# Fitting a helical minibinder to an SH3b domain-containing protein

Here is our target, an SH3b domain-containing protein from unclassified Elusimicrobiota: MNIKIFILAFMLPMQAFAAEDMLSVAAQRANVRSGPGTDFDILWEASKLYPLEVVERKGNWVMVSDYERDEGWIYKTLLSNTPTIVVVTQKANIRQGPGTEYESAWVVDKEYSLKVLDTSGDWLKITDEDGLSGWIHKSVTWGFTDQPLVEKDEAY

And here is our starting binder, 67 residues long: MSALLRWAKREGLYENFREGFARLKEEIRRRIPGLSEPSVERQAMILYKQARREVLAERAAREERRQ

A model of the two together, with the target as the first chain:
Amino acid sequence: MNIKIFILAFMLPMQAFAAEDMLSVAAQRANVRSGPGTDFDILWEASKLYPLEVVERKGNWVMVSDYERDEGWIYKTLLSNTPTIVVVTQKANIRQGPGTEYESAWVVDKEYSLKVLDTSGDWLKITDEDGLSGWIHKSVTWGFTDQPLVEKDEAY
Amino acid sequence: MSALLRWAKREGLYENFREGFARLKEEIRRRIPGLSEPSVERQAMILYKQARREVLAERAAREERRQ
Repeated sequence: MNIKIFILAFMLPMQAFAAEDMLSVAAQRANVRSGPGTDFDILWEASKLYPLEVVERKGNWVMVSDYERDEGWIYKTLLSNTPTIVVVTQKANIRQGPGTEYESAWVVDKEYSLKVLDTSGDWLKITDEDGLSGWIHKSVTWGFTDQPLVEKDEAY
Repeated sequence: MSALLRWAKREGLYENFREGFARLKEEIRRRIPGLSEPSVERQAMILYKQARREVLAERAAREERRQ
């Protein structure tokens, strides 16, 4: 009778560790593969600025996970430590300043990726490096900054 | 999105990335004419990854029930 053996499969809240070990896509497109090598199948593709949690490293290959836990291996030179976020809501306002009192200059869709330039409270100053810049509320994003975004609260 | 996701799963689009992704992009272009190519690619990737995620979870659940 070995009913207790499954207790070892705890799903700990690893978000604090994951936030400290984050990378972003530096290349225009990065293949996410089923294993650490170019002979492994491509599972999906991540675009420039897409933020990723590092799960494991093996040689020049990095196992990553996105905000939906889509996992795979990326060659490390395609990645950067540049702080970025991705929009996780259907739409997000990009405002002219750090607050809801500022007008929205842009609206972006889910999975739009942005480089983080600065923070002010719960607001991130961001750019797509292609003419879009402004301020976005952190609650509609997933990713990392120069300073960790430590959020232990309930969903916003 | 629910109908398109069900279609992608039914068609087995999650099994071959290049082929499945290309088919999803074409279907999105057909359903939403005038959507920019970067937006088509984002929407197709969202759906492709979601279809793959759901199928893998369903397979894992079946494996657990067999033990």

The target's site lies mostly on strands. It offers nonpolar surface at Ile42, Leu43 and Trp44, along with many acids, including Glu45, Asp66, Glu68, Asp70 and Glu111. The binder meets it with its second and third helices.

Every structure and outcome here is computed, not measured. Each candidate is made from, and compared with, the best design so far, which we'll call the incumbent. Changes are always in the binder, and the partners they touch are always in the target.

## Helix 3 and the acidic patch

Our first candidate combines P33G and M45R. Pro33 sits in a loop with no lasting target contact, while Met45, on helix 3, rests against the target's Glu45.

The pair is predicted to stabilize the complex, and this becomes the incumbent. Gly33 finds no partner, but Arg45 lies against Trp44 and Tyr50, hydrogen-bonds to Ser47 and forms a salt bridge with Glu111. The binder's Arg42 and Lys49 gain bridges to Asp109 and Glu68, respectively, although its Phe17 leaves Leu43 and its Glu41 approaches the like-charged Glu45. Arginine's reach and charge probably explain the gain, but we cannot separate the two changes.

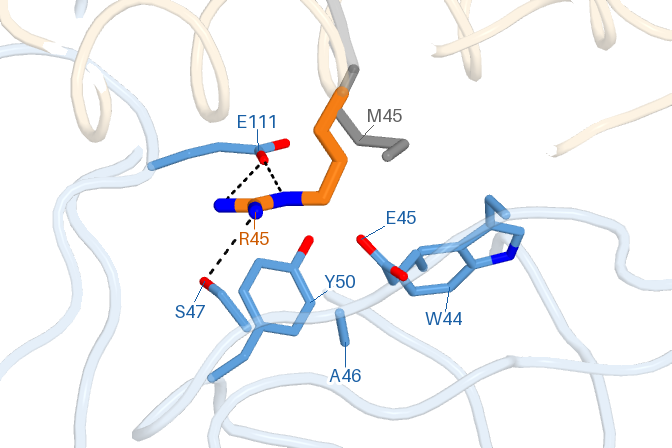
M45R, with the old side chain gray, the new one orange, and target residues including Trp44, Ser47, Tyr50 and Glu111 blue. These views use one predicted model apiece and draw its polar contacts as dashes; the discussion ignores those that don't recur across predictions.

Next comes R53Y. Farther along helix 3, Arg53 lies against Glu68 and Asp70 and pairs with both charges. Tyrosine is predicted to destabilize the complex severely, and no reliable binding pose emerges. Presumably a neutral ring cannot replace two salt bridges.

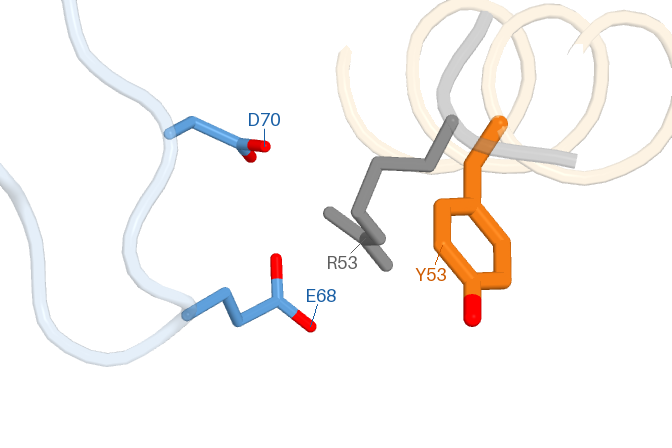
R53Y beside the target's Glu68 and Asp70.

Now take K49G. Lys49 touches Trp44 and Asp70, hydrogen-bonds to Tyr50, and forms salt bridges with Asp66, Glu68 and Glu111. The prediction is a far less stable complex, with the binder's placement uncertain. Glycine has no side chain to sustain that network, and may also loosen the helix.

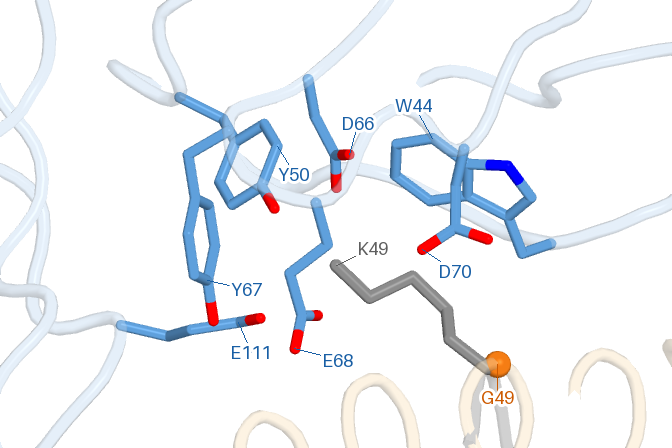
K49G, overlaid on the incumbent's pose, among target residues including Tyr50, Asp66, Glu68 and Glu111.

What about K49F, which puts a ring among those same partners? It is also predicted to destabilize the complex greatly, leaving no trustworthy contacts to inspect. Bulk is apparently no substitute for positive charge here.

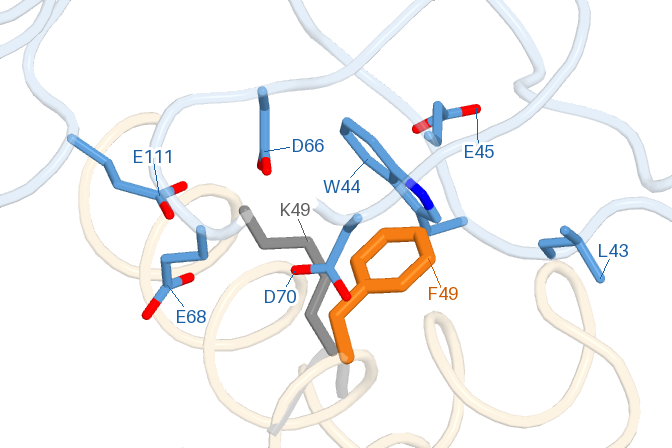
K49F, overlaid on the incumbent's pose, near the target's Trp44, Asp66, Asp70 and Glu111.

## Helix 2, opposite the target's Glu45

F21L changes a helix 2 phenylalanine that only grazes Glu45. A large destabilization is predicted. Leu21 makes no steady contact, and the binder loses three interactions elsewhere: Phe17 with Ile42, Arg45 with Tyr50, and Lys49 with Glu111, although Lys49 gains a bridge to Asp70. Perhaps the ring supports the binder's own packing and so positions other residues.

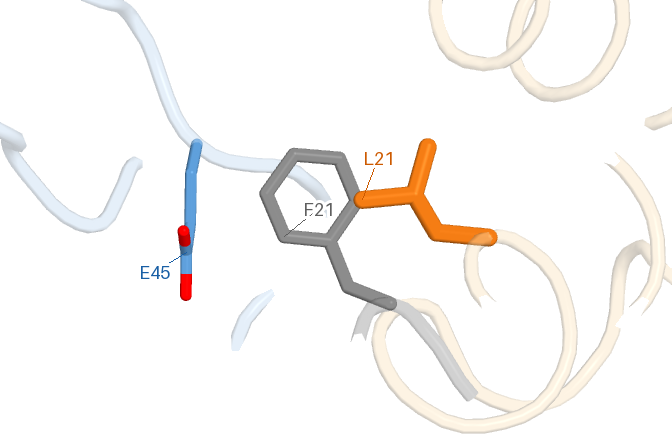
F21L beside the target's Glu45.

F21R puts a positive charge in place of the same ring, near that same acid. This candidate is predicted to destabilize the complex badly and has no dependable pose. That also fits a structural role for Phe21, which a flexible, charged side chain would fill poorly.

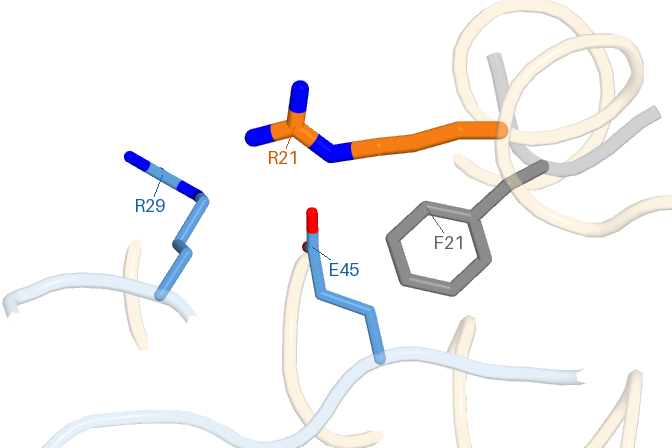
F21R, overlaid on the incumbent's pose, with the target's Arg29 and Glu45.

## Polar side chains on both helices

With S39G, we remove a helix 3 side chain that brushes Asp109. Predicted stability is essentially unchanged, so the incumbent stays. Gly39 has no lasting partner, suggesting that the light touch is worth little in this design.

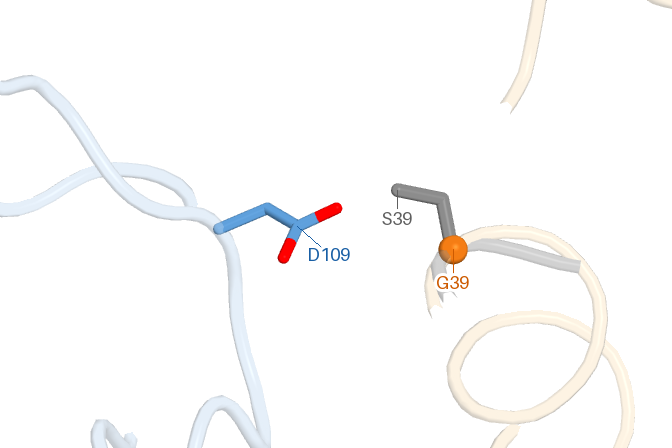
S39G beside the target's Asp109.

Consider R45L with R53H. Arg45 engages Trp44, Ser47, Tyr50 and Glu111, while Arg53 bridges to Glu68 and Asp70. Together they are predicted to destabilize the complex sharply, and the pose becomes uncertain. Leucine is neutral and histidine mostly so, making lost charge pairing a likely cause, though we cannot apportion it.

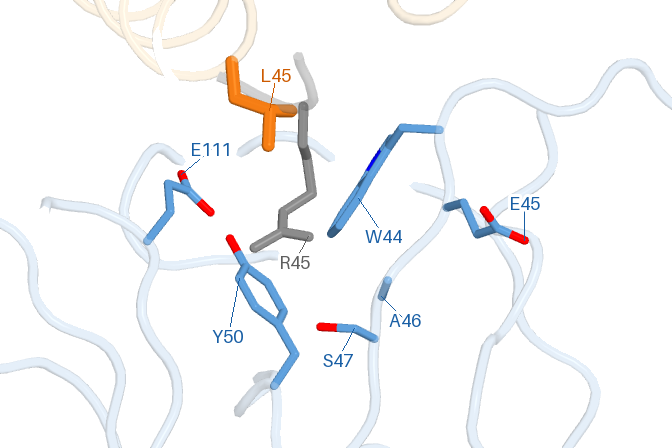
R45L among target residues including Trp44, Ser47, Tyr50 and Glu111.

Back on helix 2, we have R18S. Arg18 bonds to Asn31 and Glu45 in the starting design, but in the incumbent it only skims Ile42. Serine is predicted to destabilize the complex. It makes no steady contact, and the binder's Arg45 loses Trp44 and Ser47, although its Glu41 is no longer close to Glu45. The cost may therefore be indirect.

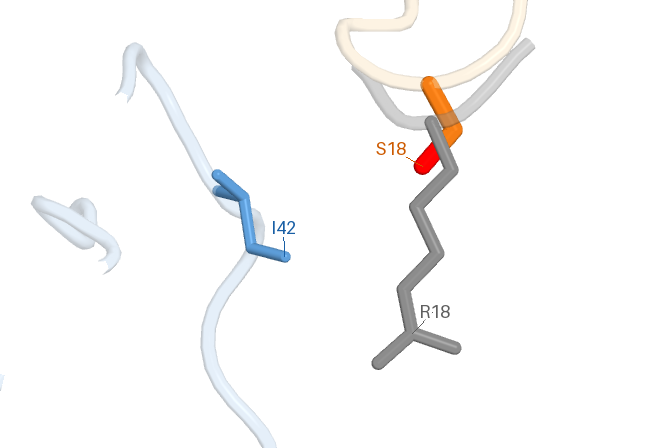
R18S beside the target's Ile42.

The next candidate joins R42Y and K49R. Arg42, on helix 3, bridges to Asp109 and leans on Glu111 and Tyr112; Lys49 sits in its cluster of acids. The complex is predicted to be much less stable, with no convincing pose. Tyrosine removes a charge and arginine reshapes one, and this candidate alone cannot tell us which matters.

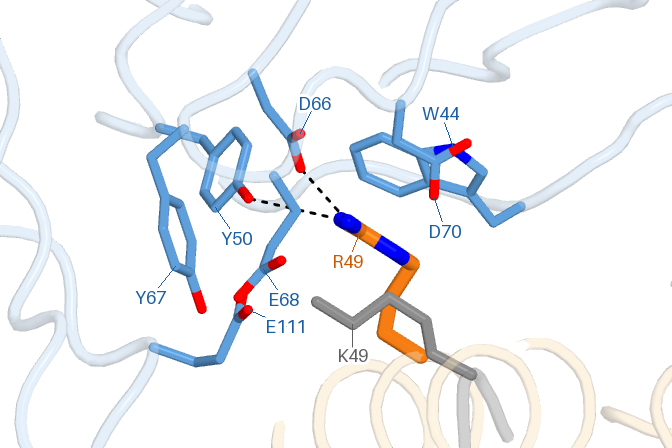
K49R among target residues including Trp44, Asp66, Asp70 and Glu111.

R42T with R45V replaces two arginines that both contact Glu111. The predicted destabilization is large, and the binder cannot be placed reliably. These short, branched residues lack charge and are less suited to helices, and either drawback could contribute.

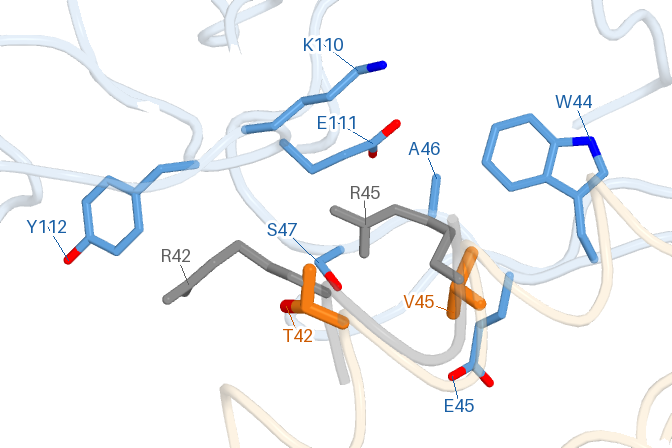
R42T and R45V near the target's Trp44, Ser47, Glu111 and Tyr112.

## Around the target's Leu43 and Trp44

Now we try Y48K with R52L, both on helix 3. Tyr48 lightly touches Leu43 and Trp44, and Arg52 rests on Leu43. These changes are predicted to destabilize the complex heavily, with no clear pose. The modest old contacts do not explain so large an effect.

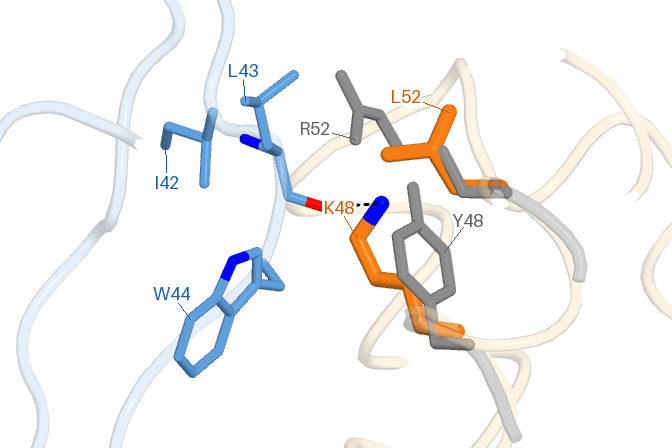
Y48K and R52L with the target's Ile42, Leu43 and Trp44.

F17D alters the helix 2 ring that lies across Ile42, Trp44 and Glu45. We get a strong predicted destabilization and no credible pose. Aspartate probably gives up nonpolar packing while bringing a negative charge next to Glu45.

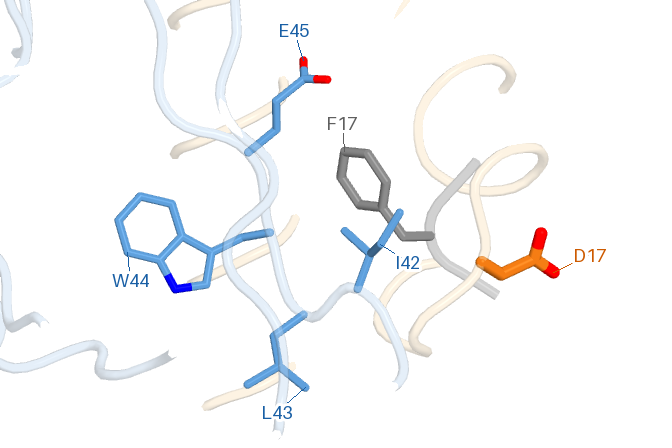
F17D, overlaid on the incumbent's pose, against the target's Ile42, Leu43, Trp44 and Glu45.

## Helix 3, around the target's Glu111

Here is K49R by itself. Recall that Lys49 touches Trp44, Tyr50 and Asp70 and bridges to Asp66, Glu68 and Glu111.

This change is predicted to stabilize the complex, so it joins P33G and M45R in the incumbent. Arg49 keeps the packing and hydrogen bond, and trades the Glu68 bridge for one to Asp70. Elsewhere in the binder, Phe17 regains Leu43 and Glu41 is no longer near Glu45, while Arg52 and Arg53 lose their packing against Leu43 and Asp70, respectively. Arginine's broad charged group may span these acids better. In hindsight, R42Y looks like the liability in the earlier pair.

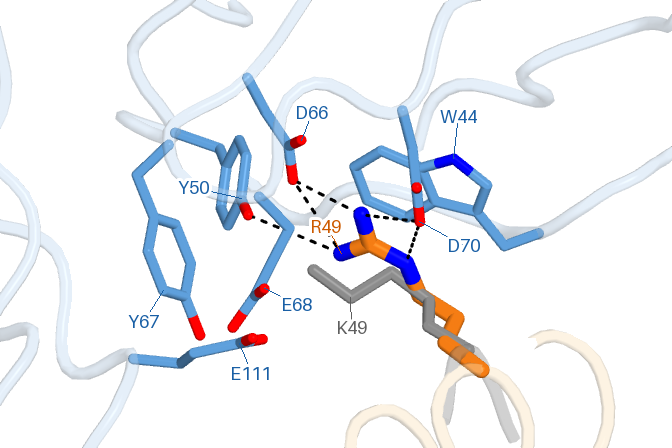
K49R with the target's Trp44, Tyr50, Asp66, Asp70 and Glu111.

On this background come R45V and R53M. Arg45 still reaches Trp44, Ser47, Tyr50 and Glu111, and Arg53 still pairs with Glu68 and Asp70. A major loss of stability is predicted, and the pose is unresolved. As before, neutralizing both positions probably costs their salt bridges.

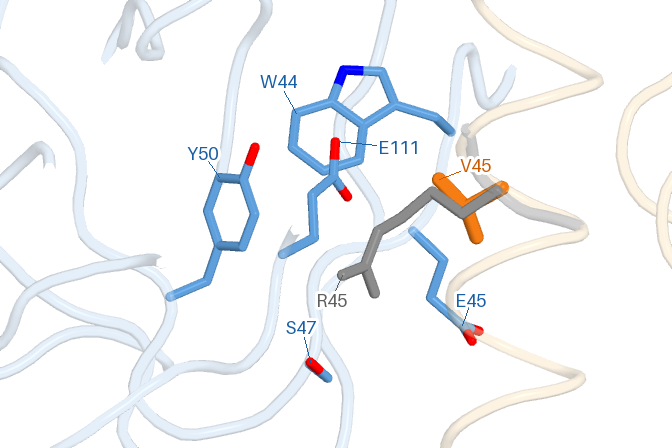
R45V, overlaid on the incumbent's pose, near the target's Trp44, Ser47, Tyr50 and Glu111.

I46S changes a helix 3 isoleucine nestled against Lys110 and Glu111. It is predicted to destabilize the complex greatly. Ser46 holds no steady contact, while the other contacts persist. Even charged residues have nonpolar stems, and isoleucine likely covers these in a way that small, polar serine cannot.

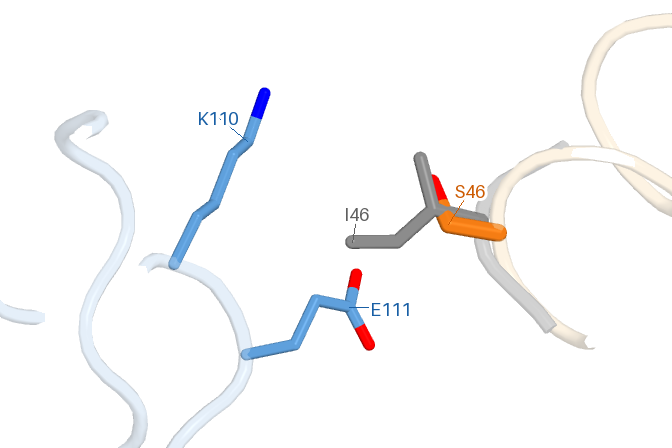
I46S beside the target's Lys110 and Glu111.

R45Y with R49I replaces two arginines that share Trp44, Tyr50 and Glu111 as partners. The modelled complex is far less stable and lacks a reliable pose. Both newcomers offer packing surface, but neither can form salt bridges, which is the likely problem.

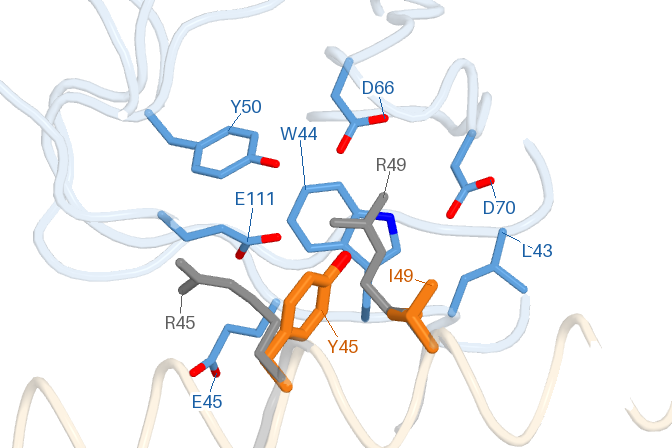
R45Y and R49I, overlaid on the incumbent's pose, near the target's Trp44, Tyr50, Asp66 and Glu111.

## Beside the target's Asp109

Take S39N with R42K. In this incumbent Ser39 hydrogen-bonds to Asp109, while Arg42 bridges to it and touches Glu111 and Tyr112. The combination is predicted to destabilize the complex severely, leaving the placement in doubt. Charge is preserved, so shape or hydrogen-bond geometry seems to matter at one or both positions.

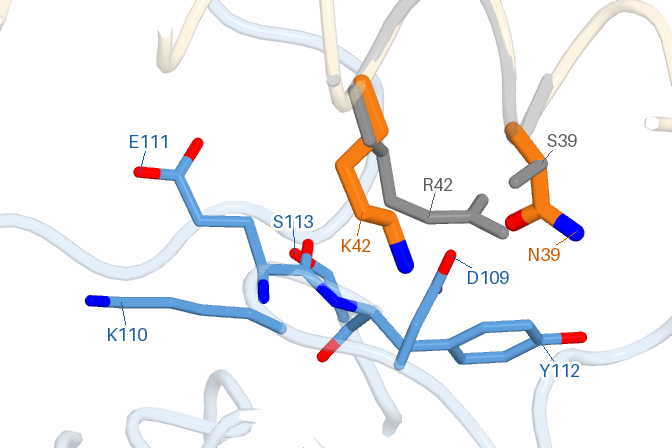
S39N and R42K, overlaid on the incumbent's pose, near the target's Asp109, Glu111 and Tyr112.

S39D changes only the serine bonded to Asp109. Predicted stability falls steeply. Asp39 has no lasting partner, and the binder's Ile46 loses Lys110. Since glycine is tolerated here in the previous incumbent, repulsion between the aspartates is a likelier cause than the missing hydroxyl alone.

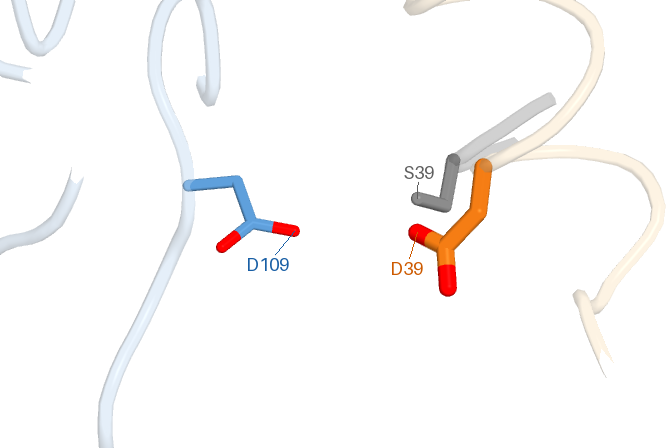
S39D beside the target's Asp109.

## The whole interface

The best design overall carries P33G, M45R and K49R. Its interface is modelled with confidence, and it is predicted to form a more stable complex than the starting binder.

Here is its sequence: MSALLRWAKREGLYENFREGFARLKEEIRRRIGGLSEPSVERQARILYRQARREVLAERAAREERRQ

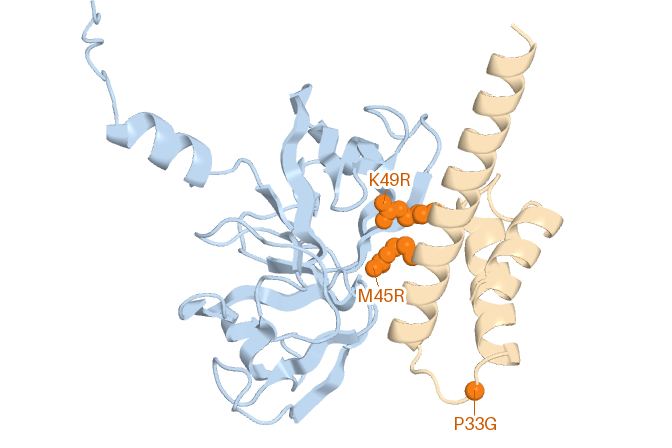
The final complex, with the target pale blue, the binder pale orange, and side chains that differ from the start as orange spheres.

So what does this target want? The predictions favor a helix lined with arginines. In the binder, Arg42 pairs with Asp109, Arg45 with Glu111, Arg49 with Asp66, Asp70 and Glu111, and Arg53 with Glu68 and Asp70. The middle two also lie against the target's Trp44, and the binder's Glu41 adds a bridge to the target's Arg29.

They also favor nonpolar support from the binder: Phe17 across the target's Ile42 to Glu45, Ile46 against Lys110 and Glu111, and phenylalanine at position 21. Binder position 39 appears to suit something small and uncharged.

The predictions argue against neutralizing the arginines, placing acids at binder positions 17 or 39, or making position 46 small and polar. And as the binder's Arg18 and Phe21 suggest, a residue that hardly meets the target is not necessarily free to change.